The starting design was a 121-residue nanobody, modelled against an S24 family peptidase from Arcobacter arenosus on a site made of strands and adjoining loops.

Target sequence: MKLEYIDIFDDNKTKVLIIQRDLINDEEFNEKSLFALIVDGKSMQPKILDKEVIVVDLSQKIVLDEKIYVVHFEGKMWVKKYDETSQNFISINPEFSHLVYNKDEVHIVGKVLDISR

Starting nanobody: QVQLVESGGGSVQAGGSLRLSCAASGVTDIIYAMGWFRQAPGKQREFVAAISSFGGSTYYADSVKGRFTITRDNAKNTMYLQMDSLKPEDTAVYYCNAVLLSDSGRLEKYWGQGTQVTVSS

Predicted complex (target, then binder):
Amino acid sequence: MKLEYIDIFDDNKTKVLIIQRDLINDEEFNEKSLFALIVDGKSMQPKILDKEVIVVDLSQKIVLDEKIYVVHFEGKMWVKKYDETSQNFISINPEFSHLVYNKDEVHIVGKVLDISR
Amino acid sequence: QVQLVESGGGSVQAGGSLRLSCAASGVTDIIYAMGWFRQAPGKQREFVAAISSFGGSTYYADSVKGRFTITRDNAKNTMYLQMDSLKPEDTAVYYCNAVLLSDSGRLEKYWGQGTQVTVSS
């Protein structure tokens, strides 16, 4: 499937991400609520690289253990993994382990789809 | 109702400086990014600079790198463009842009009305 997105960092150009459905490991997602976002930062390395294009399902707001979400707090957005044991959003990269947010402190933007490379 | 209001435009001699501001009001959605575009008479609107909500990373058009600096005050939903070493070719109407992520999962673009910048030789 094709997913159009806007790259504000490249002159607002409309770009197309081509996604093969058999590479999507998630069993359920809402195709009408998918957006591509460019990650800025290293806090989710090695799982998600700086400047990688990720696909977010904005319809999924209920958090599940070990799943990855885009979250928002005080004008900032982050990509984080949810840890049910602590009920916190955490970084995968150990260099950023101090960046921890409780699930009640943030707005859940949506779930990051797990797509094979 | 989302409104973007630019200010700080004006006339300056070549080599001078100006600081543009863009204040966002009526914002209830998440700001994904903000940026500046400009349009000179008879030309297409062109990208100048952008700042993202992911840690405040910035990006600049080649023609302004090293001369212009974009910053953002998240608490005030206000973005700034410091323009140094201005050249006559920087003369244009400068537009503020914001991309908001709505609760319905849509990215929505908003534009200001523009502010004139004129750089004399």

Every structure and binding outcome described here came from prediction, not measurement. Residues are numbered sequentially along each chain, not by an antibody scheme.

In CDR2, Ser53 formed a backbone-to-backbone hydrogen bond with target Met77, Phe54 lay against target Asp40, Met77, Trp78 and Val79, and Tyr59 met target Phe9. CDR1 and CDR3 covered mostly hydrophobic target residues, including Ile6, Ile8, Phe35 and Leu37, while framework Phe37 and Phe47 touched target Asn12 and Asp11, respectively. Each round tested a mutation against the best design so far, the incumbent.

Round 1 tested S57N in CDR2, where serine hydrogen-bonded to target Asp40. The predicted binding outcome was a gain, and the variant became the incumbent. Asparagine kept that bond, rested against Asp40 and also bonded to its backbone, although binder Phe47 lost target Asp11. The longer amide probably offered a better reach to this loop.

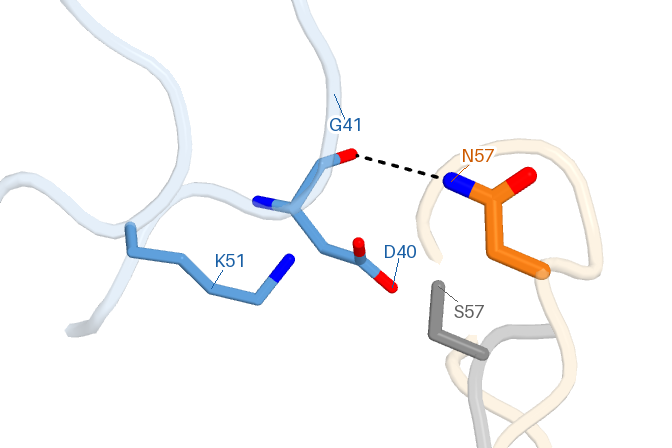
S57N beside target Asp40, Gly41 and Lys51, with the old side chain in gray, the new one in orange and target residues in blue. Dashes in these pictures mark polar contacts in a single prediction; some don't hold up in repeat predictions, and the text doesn't count them.

Round 2 made Y32F in CDR1. The tyrosine touched target Ile8 and Leu37 and hydrogen-bonded to the backbone of Ile38. The mutation left the nanobody a weaker predicted binder and was dropped. Phenylalanine lay against target Phe35, Leu37 and Met77 without the bond, suggesting that the hydroxyl had anchored the ring.

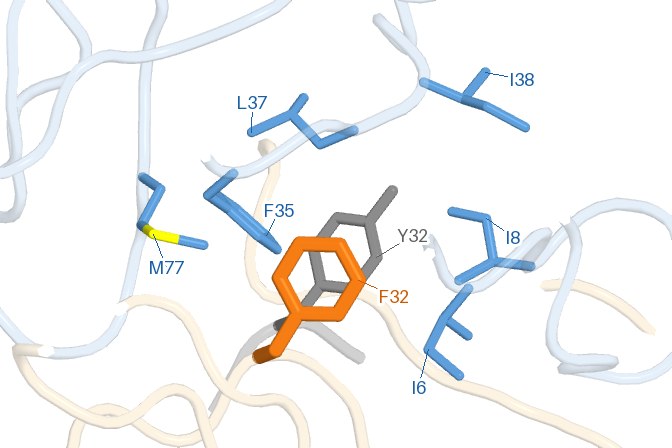
Y32F among target Ile8, Phe35, Leu37, Ile38 and Met77.

In round 3, G55E replaced a CDR2 glycine that only grazed target Met77 and Trp78. With it, the target was expected to be held more tightly, and it joined Asn57 in the incumbent. Glutamate settled against target Gly41 and Trp78, plausibly filling space that glycine had left empty.

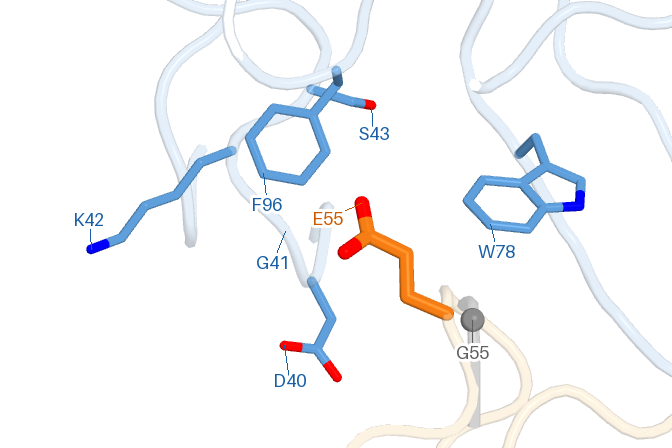
G55E near target Gly41, Lys42, Ser43 and Trp78.

Round 4 tried N57K, replacing the asparagine that touched and hydrogen-bonded to target Asp40. The mutation was predicted to reduce affinity, so Asn57 stayed. Lysine lay along target Asp40 and Gly41 but made no hydrogen bond. A positive charge near the aspartate was apparently no substitute for a well-placed bond.

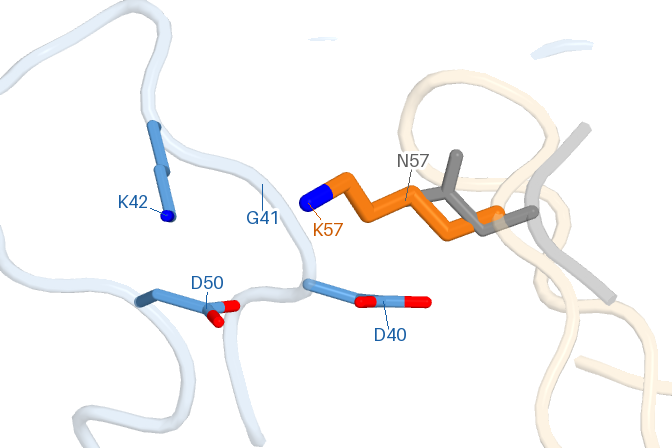
N57K near target Asp40, Gly41, Lys42 and Asp50.

Round 5 applied S52I to a CDR2 serine that also touched and hydrogen-bonded to target Asp40. What followed was looser modelled binding, and serine was retained. Isoleucine contacted target Ile8 and Asp40 without the bond, and among other shifts binder Ala33 lost Ile8. Placing a nonpolar branch against a carboxylate probably cost more than the added contact returned.

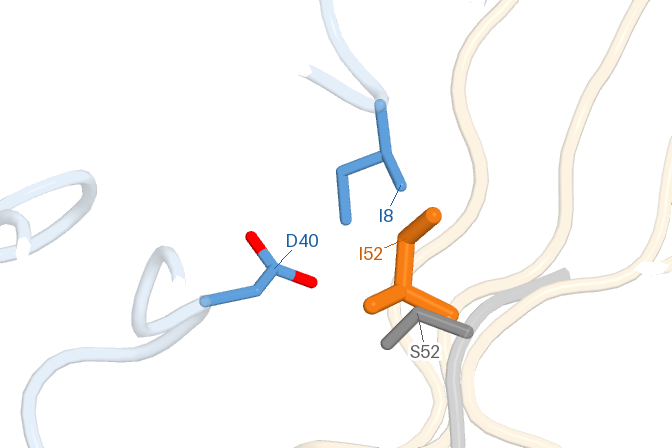
S52I beside target Ile8 and Asp40.

In round 6, E55L replaced the glutamate lying against target Gly41 and Trp78. The variant was predicted to bind worse and was set aside. Leucine kept Trp78 but lost Gly41, which suggested that hydrophobic contact with the tryptophan supplied only part of glutamate's benefit.

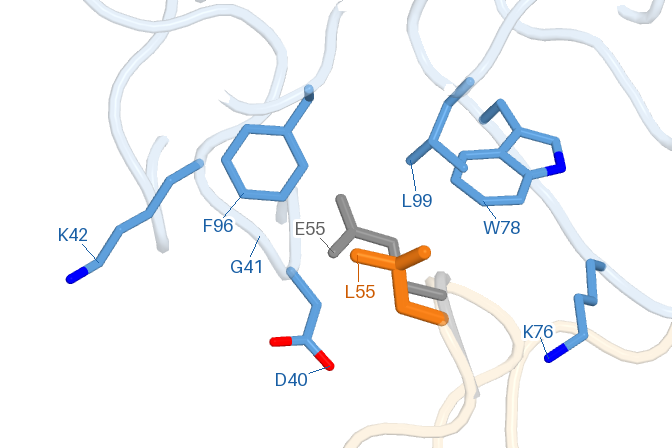
E55L near target Gly41, Lys42, Trp78 and Phe96.

Round 7 made L101Y in CDR3, where leucine rested on target Phe35. Relative to the incumbent, the computed outcome was a large loss in binding, and leucine stayed. Tyrosine reached target Leu37 and Met77 as well as Phe35. Its bulk or hydroxyl may have suited this nonpolar patch poorly, but the contacts alone did not explain the loss.

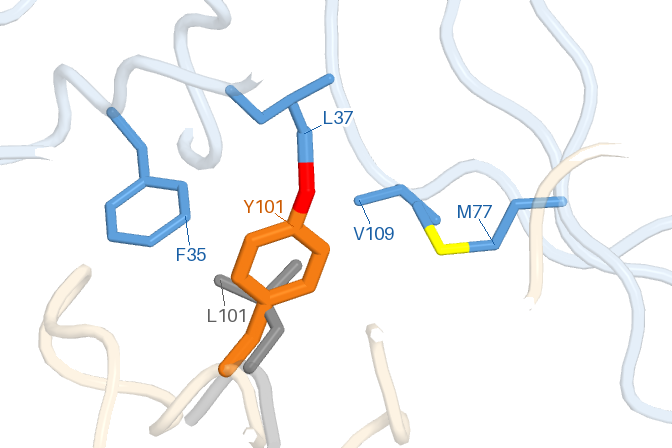
L101Y among target Phe35, Leu37, Met77 and Val109.

Round 8 tested the reversion N57S, with asparagine still touching and bonding to target Asp40. It left the nanobody a stronger predicted binder, and the new incumbent differed from the start only by G55E. Serine bonded to Asp40 through both side chain and backbone and touched target Phe9. Among other changes, binder Phe47 regained target Asp11 and binder Tyr59 released Asp40. Since the preference had run the other way in round 1, Glu55 had probably altered how the loop sat.

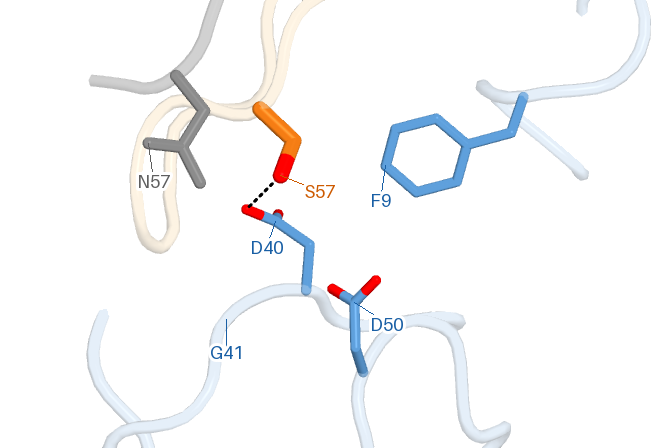
N57S near target Phe9, Asp40, Gly41 and Asp50.

In round 9, L107F enlarged a CDR3 leucine that contacted target Ile6 and Leu37. The target was expected to be held far more weakly, and the mutation was rejected. Phenylalanine kept both contacts and added target Tyr5, but binder Phe54 lost its backbone bond to target Lys76, and binder Tyr32 and Lys109 lost target Met77 and Ile6, respectively. The ring may have nudged the wider interface out of position.

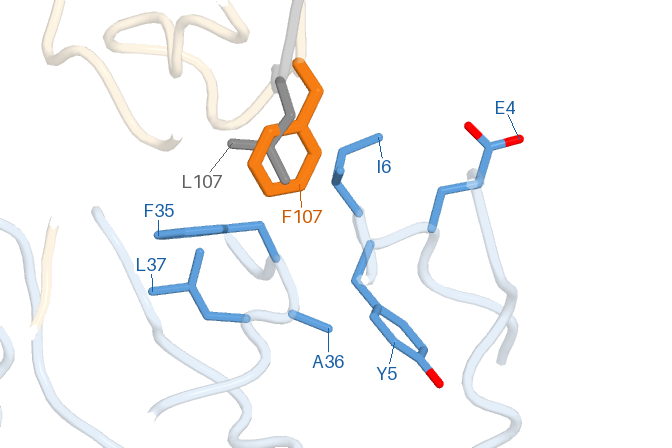
L107F among target Tyr5, Ile6, Phe35 and Leu37.

Round 10 made A33L in CDR1, where alanine touched target Ile8. The prediction marked it as affinity-reducing, and alanine was kept. Leucine reached target Ile6 as well as Ile8, but binder Tyr32 exchanged target Ile8 and Leu37 for Phe35, and binder Ile30 lost target Met77. The extra bulk seemed to displace its neighbours.

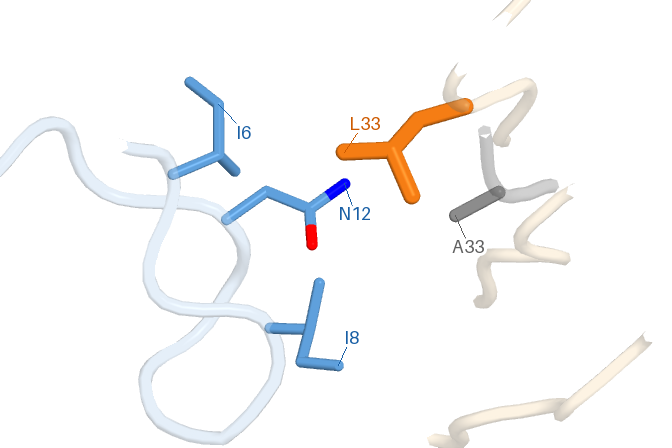
A33L beside target Ile6, Ile8 and Asn12.

Round 11 applied V99I to a CDR3 valine that scarcely reached target Ile6 and Asn12. Introducing it gave tighter modelled binding, and it joined Glu55 in the incumbent. Isoleucine sat against Ile6, while binder Tyr59 gained contact and a hydrogen bond with target Asp11. The added carbon probably closed a small hydrophobic gap.

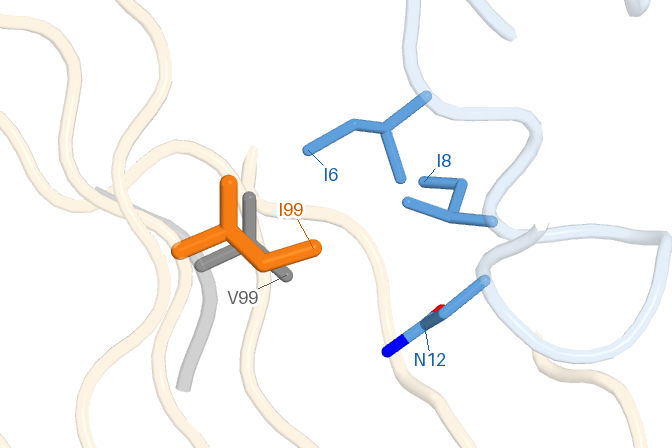
V99I beside target Ile6, Ile8 and Asn12.

In round 12, I30T replaced a CDR1 isoleucine lying against target His72 and Met77. The variant was predicted to bind worse and was not kept. Threonine touched the same residues, so the contacts gave no clear explanation, although a smaller, more polar side chain may have covered them less well.

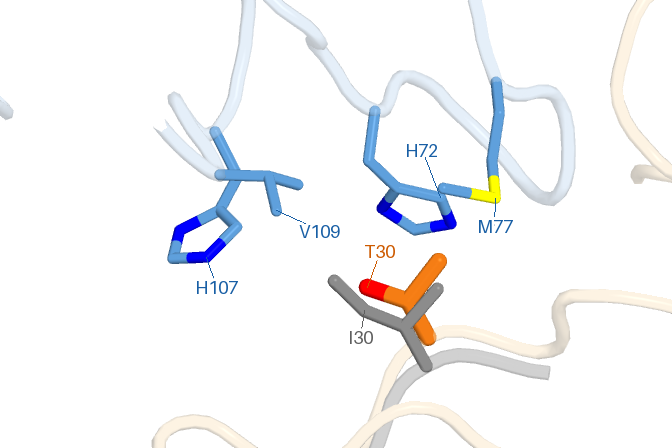
I30T near target His72, Met77, His107 and Val109.

Round 13 repeated L107F with Ile99 now present and the leucine still touching target Ile6 and Leu37. The predicted binding outcome was a loss, and leucine remained. This time phenylalanine kept Ile6 but traded Leu37 for target Phe35. Neither arrangement helped, suggesting that the site accommodated leucine more readily than a rigid ring.

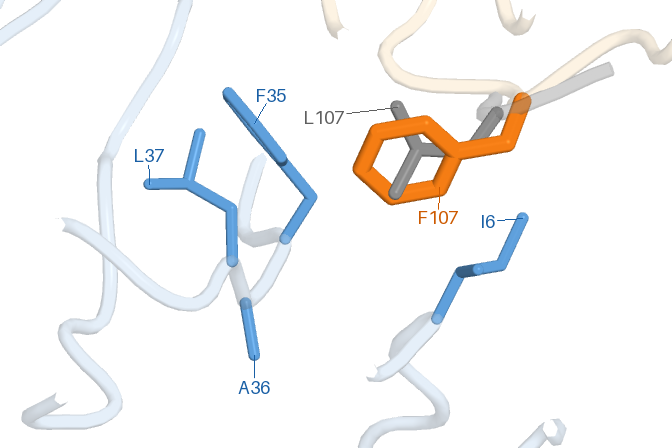
L107F among target Ile6, Phe35, Ala36 and Leu37.

Round 14 returned to L101Y, where leucine still met target Phe35. It left the nanobody a much weaker predicted binder and was discarded. Tyrosine now touched only Phe35, and binder Leu107 lost target Leu37. This was again compatible with a poor fit for a large, polar-tipped ring, though the contact changes were small for such a loss.

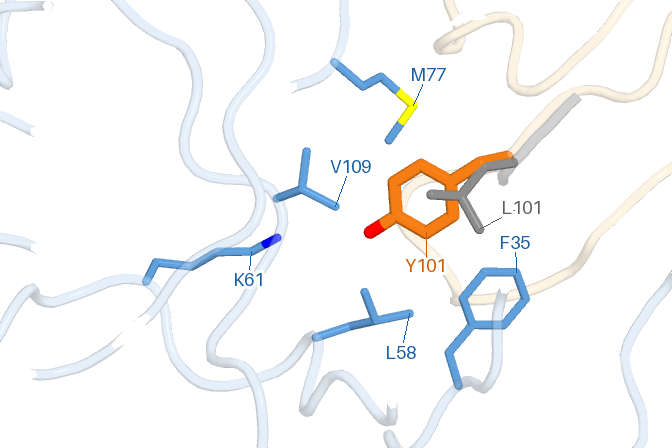
L101Y near target Phe35, Leu58, Met77 and Val109.

In round 15, G56N replaced a CDR2 glycine whose backbone hydrogen-bonded to target Asp40. The target was expected to be held far more weakly, so glycine stayed. Asparagine merely brushed target Lys76 and the bond disappeared, as did those from binder Glu55 to target Asp40 and the Ser43 backbone. Glycine probably allowed a turn that was hard to maintain with a side chain present.

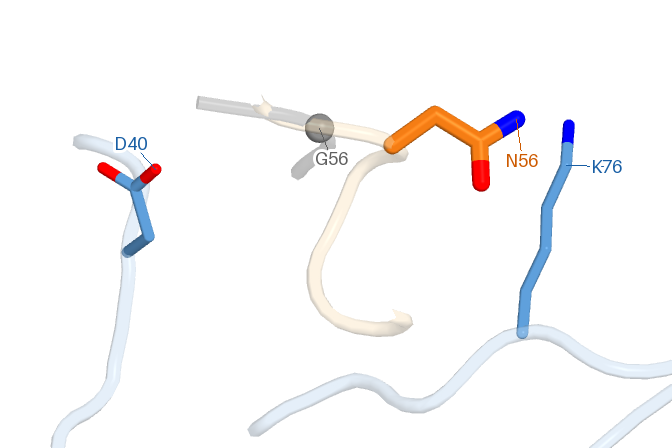
G56N beside target Asp40 and Lys76.

Round 16 tested the reversion E55G. By then the glutamate touched target Asp40, Gly41 and Trp78, bonded through its backbone to Asp40, and bonded to both the side chain and backbone of target Ser43. The mutation was computed to be strongly affinity-reducing, and Glu55 was retained. Glycine made only glancing contacts, and binder Ser52 and Gly56 lost their bonds to Asp40. The glutamate thus appeared to steady the surrounding loop as well.

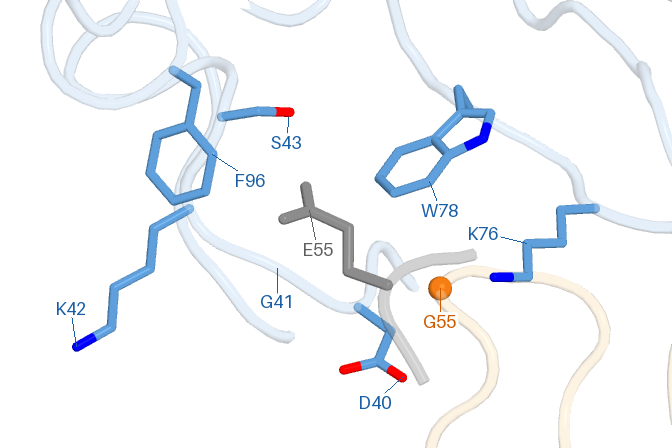
E55G near target Asp40, Gly41, Ser43 and Trp78.

Round 17 made S52G at the serine hydrogen-bonded to target Asp40. What followed was much looser modelled binding, and the incumbent stood. Glycine hardly reached target Ile8 or Asp40, and binder Ser53 no longer nestled against target Met77, although binder Phe54 and Glu55 gained hydrogen bonds. Together with S52I, this pointed to the serine hydroxyl as the feature that mattered.

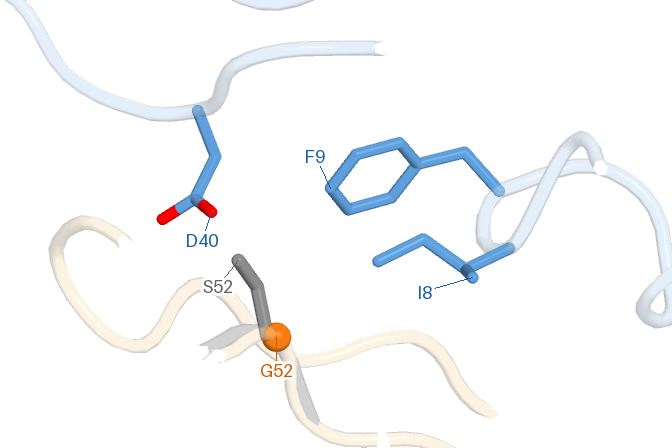
S52G beside target Ile8, Phe9 and Asp40.

In round 18, N97L replaced a CDR3 asparagine that hydrogen-bonded to target Asn12. The variant was predicted to bind worse and was dropped. Leucine only skimmed Asn12, while binder Tyr59 lost its bond to target Asp11 and binder Lys109 lost target Ile6. Similar size apparently could not make up for the missing amide.

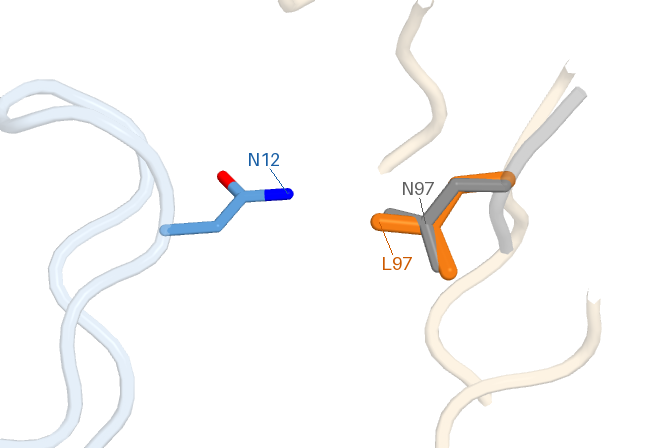
N97L beside target Asn12.

The best design overall was the incumbent established in round 11, carrying G55E and V99I, with position 57 returned to serine. It was predicted to bind far better than the starting design, and its interface was modelled with confidence.

Final nanobody: QVQLVESGGGSVQAGGSLRLSCAASGVTDIIYAMGWFRQAPGKQREFVAAISSFEGSTYYADSVKGRFTITRDNAKNTMYLQMDSLKPEDTAVYYCNAILLSDSGRLEKYWGQGTQVTVSS

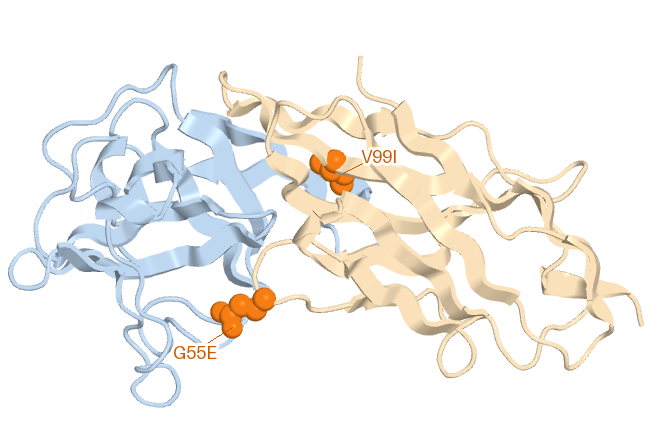
The whole final complex, with the target in pale blue, the binder in pale orange and the side chains changed by G55E and V99I as orange spheres.

Taken together, the predictions favored a binder that surrounded target Asp40 with hydrogen bonds from CDR2. This called for a small hydroxyl at binder position 52, glycine at 56, and a glutamate at 55 able to lie against target Trp78 while bonding to Ser43. Position 57 was best served by a compact hydrogen-bonding residue, with serine preferred once Glu55 was present. Alongside them, binder Ser53 paired with the target's Met77 backbone and binder Phe54 occupied a hydrophobic patch including target Leu37, Val70 and Trp78, although neither position was varied.

Across the target's nonpolar strands, the predictions favored aliphatic side chains of closely matched size: isoleucine at binder positions 30 and 99, alanine at 33, and leucine at 101 and 107. They also favored keeping two polar anchors, binder Tyr32 to the backbone of target Ile38 and binder Asn97 to target Asn12. The changes to avoid were removing these hydrogen-bonding groups, placing lysine at 57, adding bulk at 33 or 56, and exchanging the CDR3 leucines for aromatic rings, which lowered predicted binding even when they touched more of the target.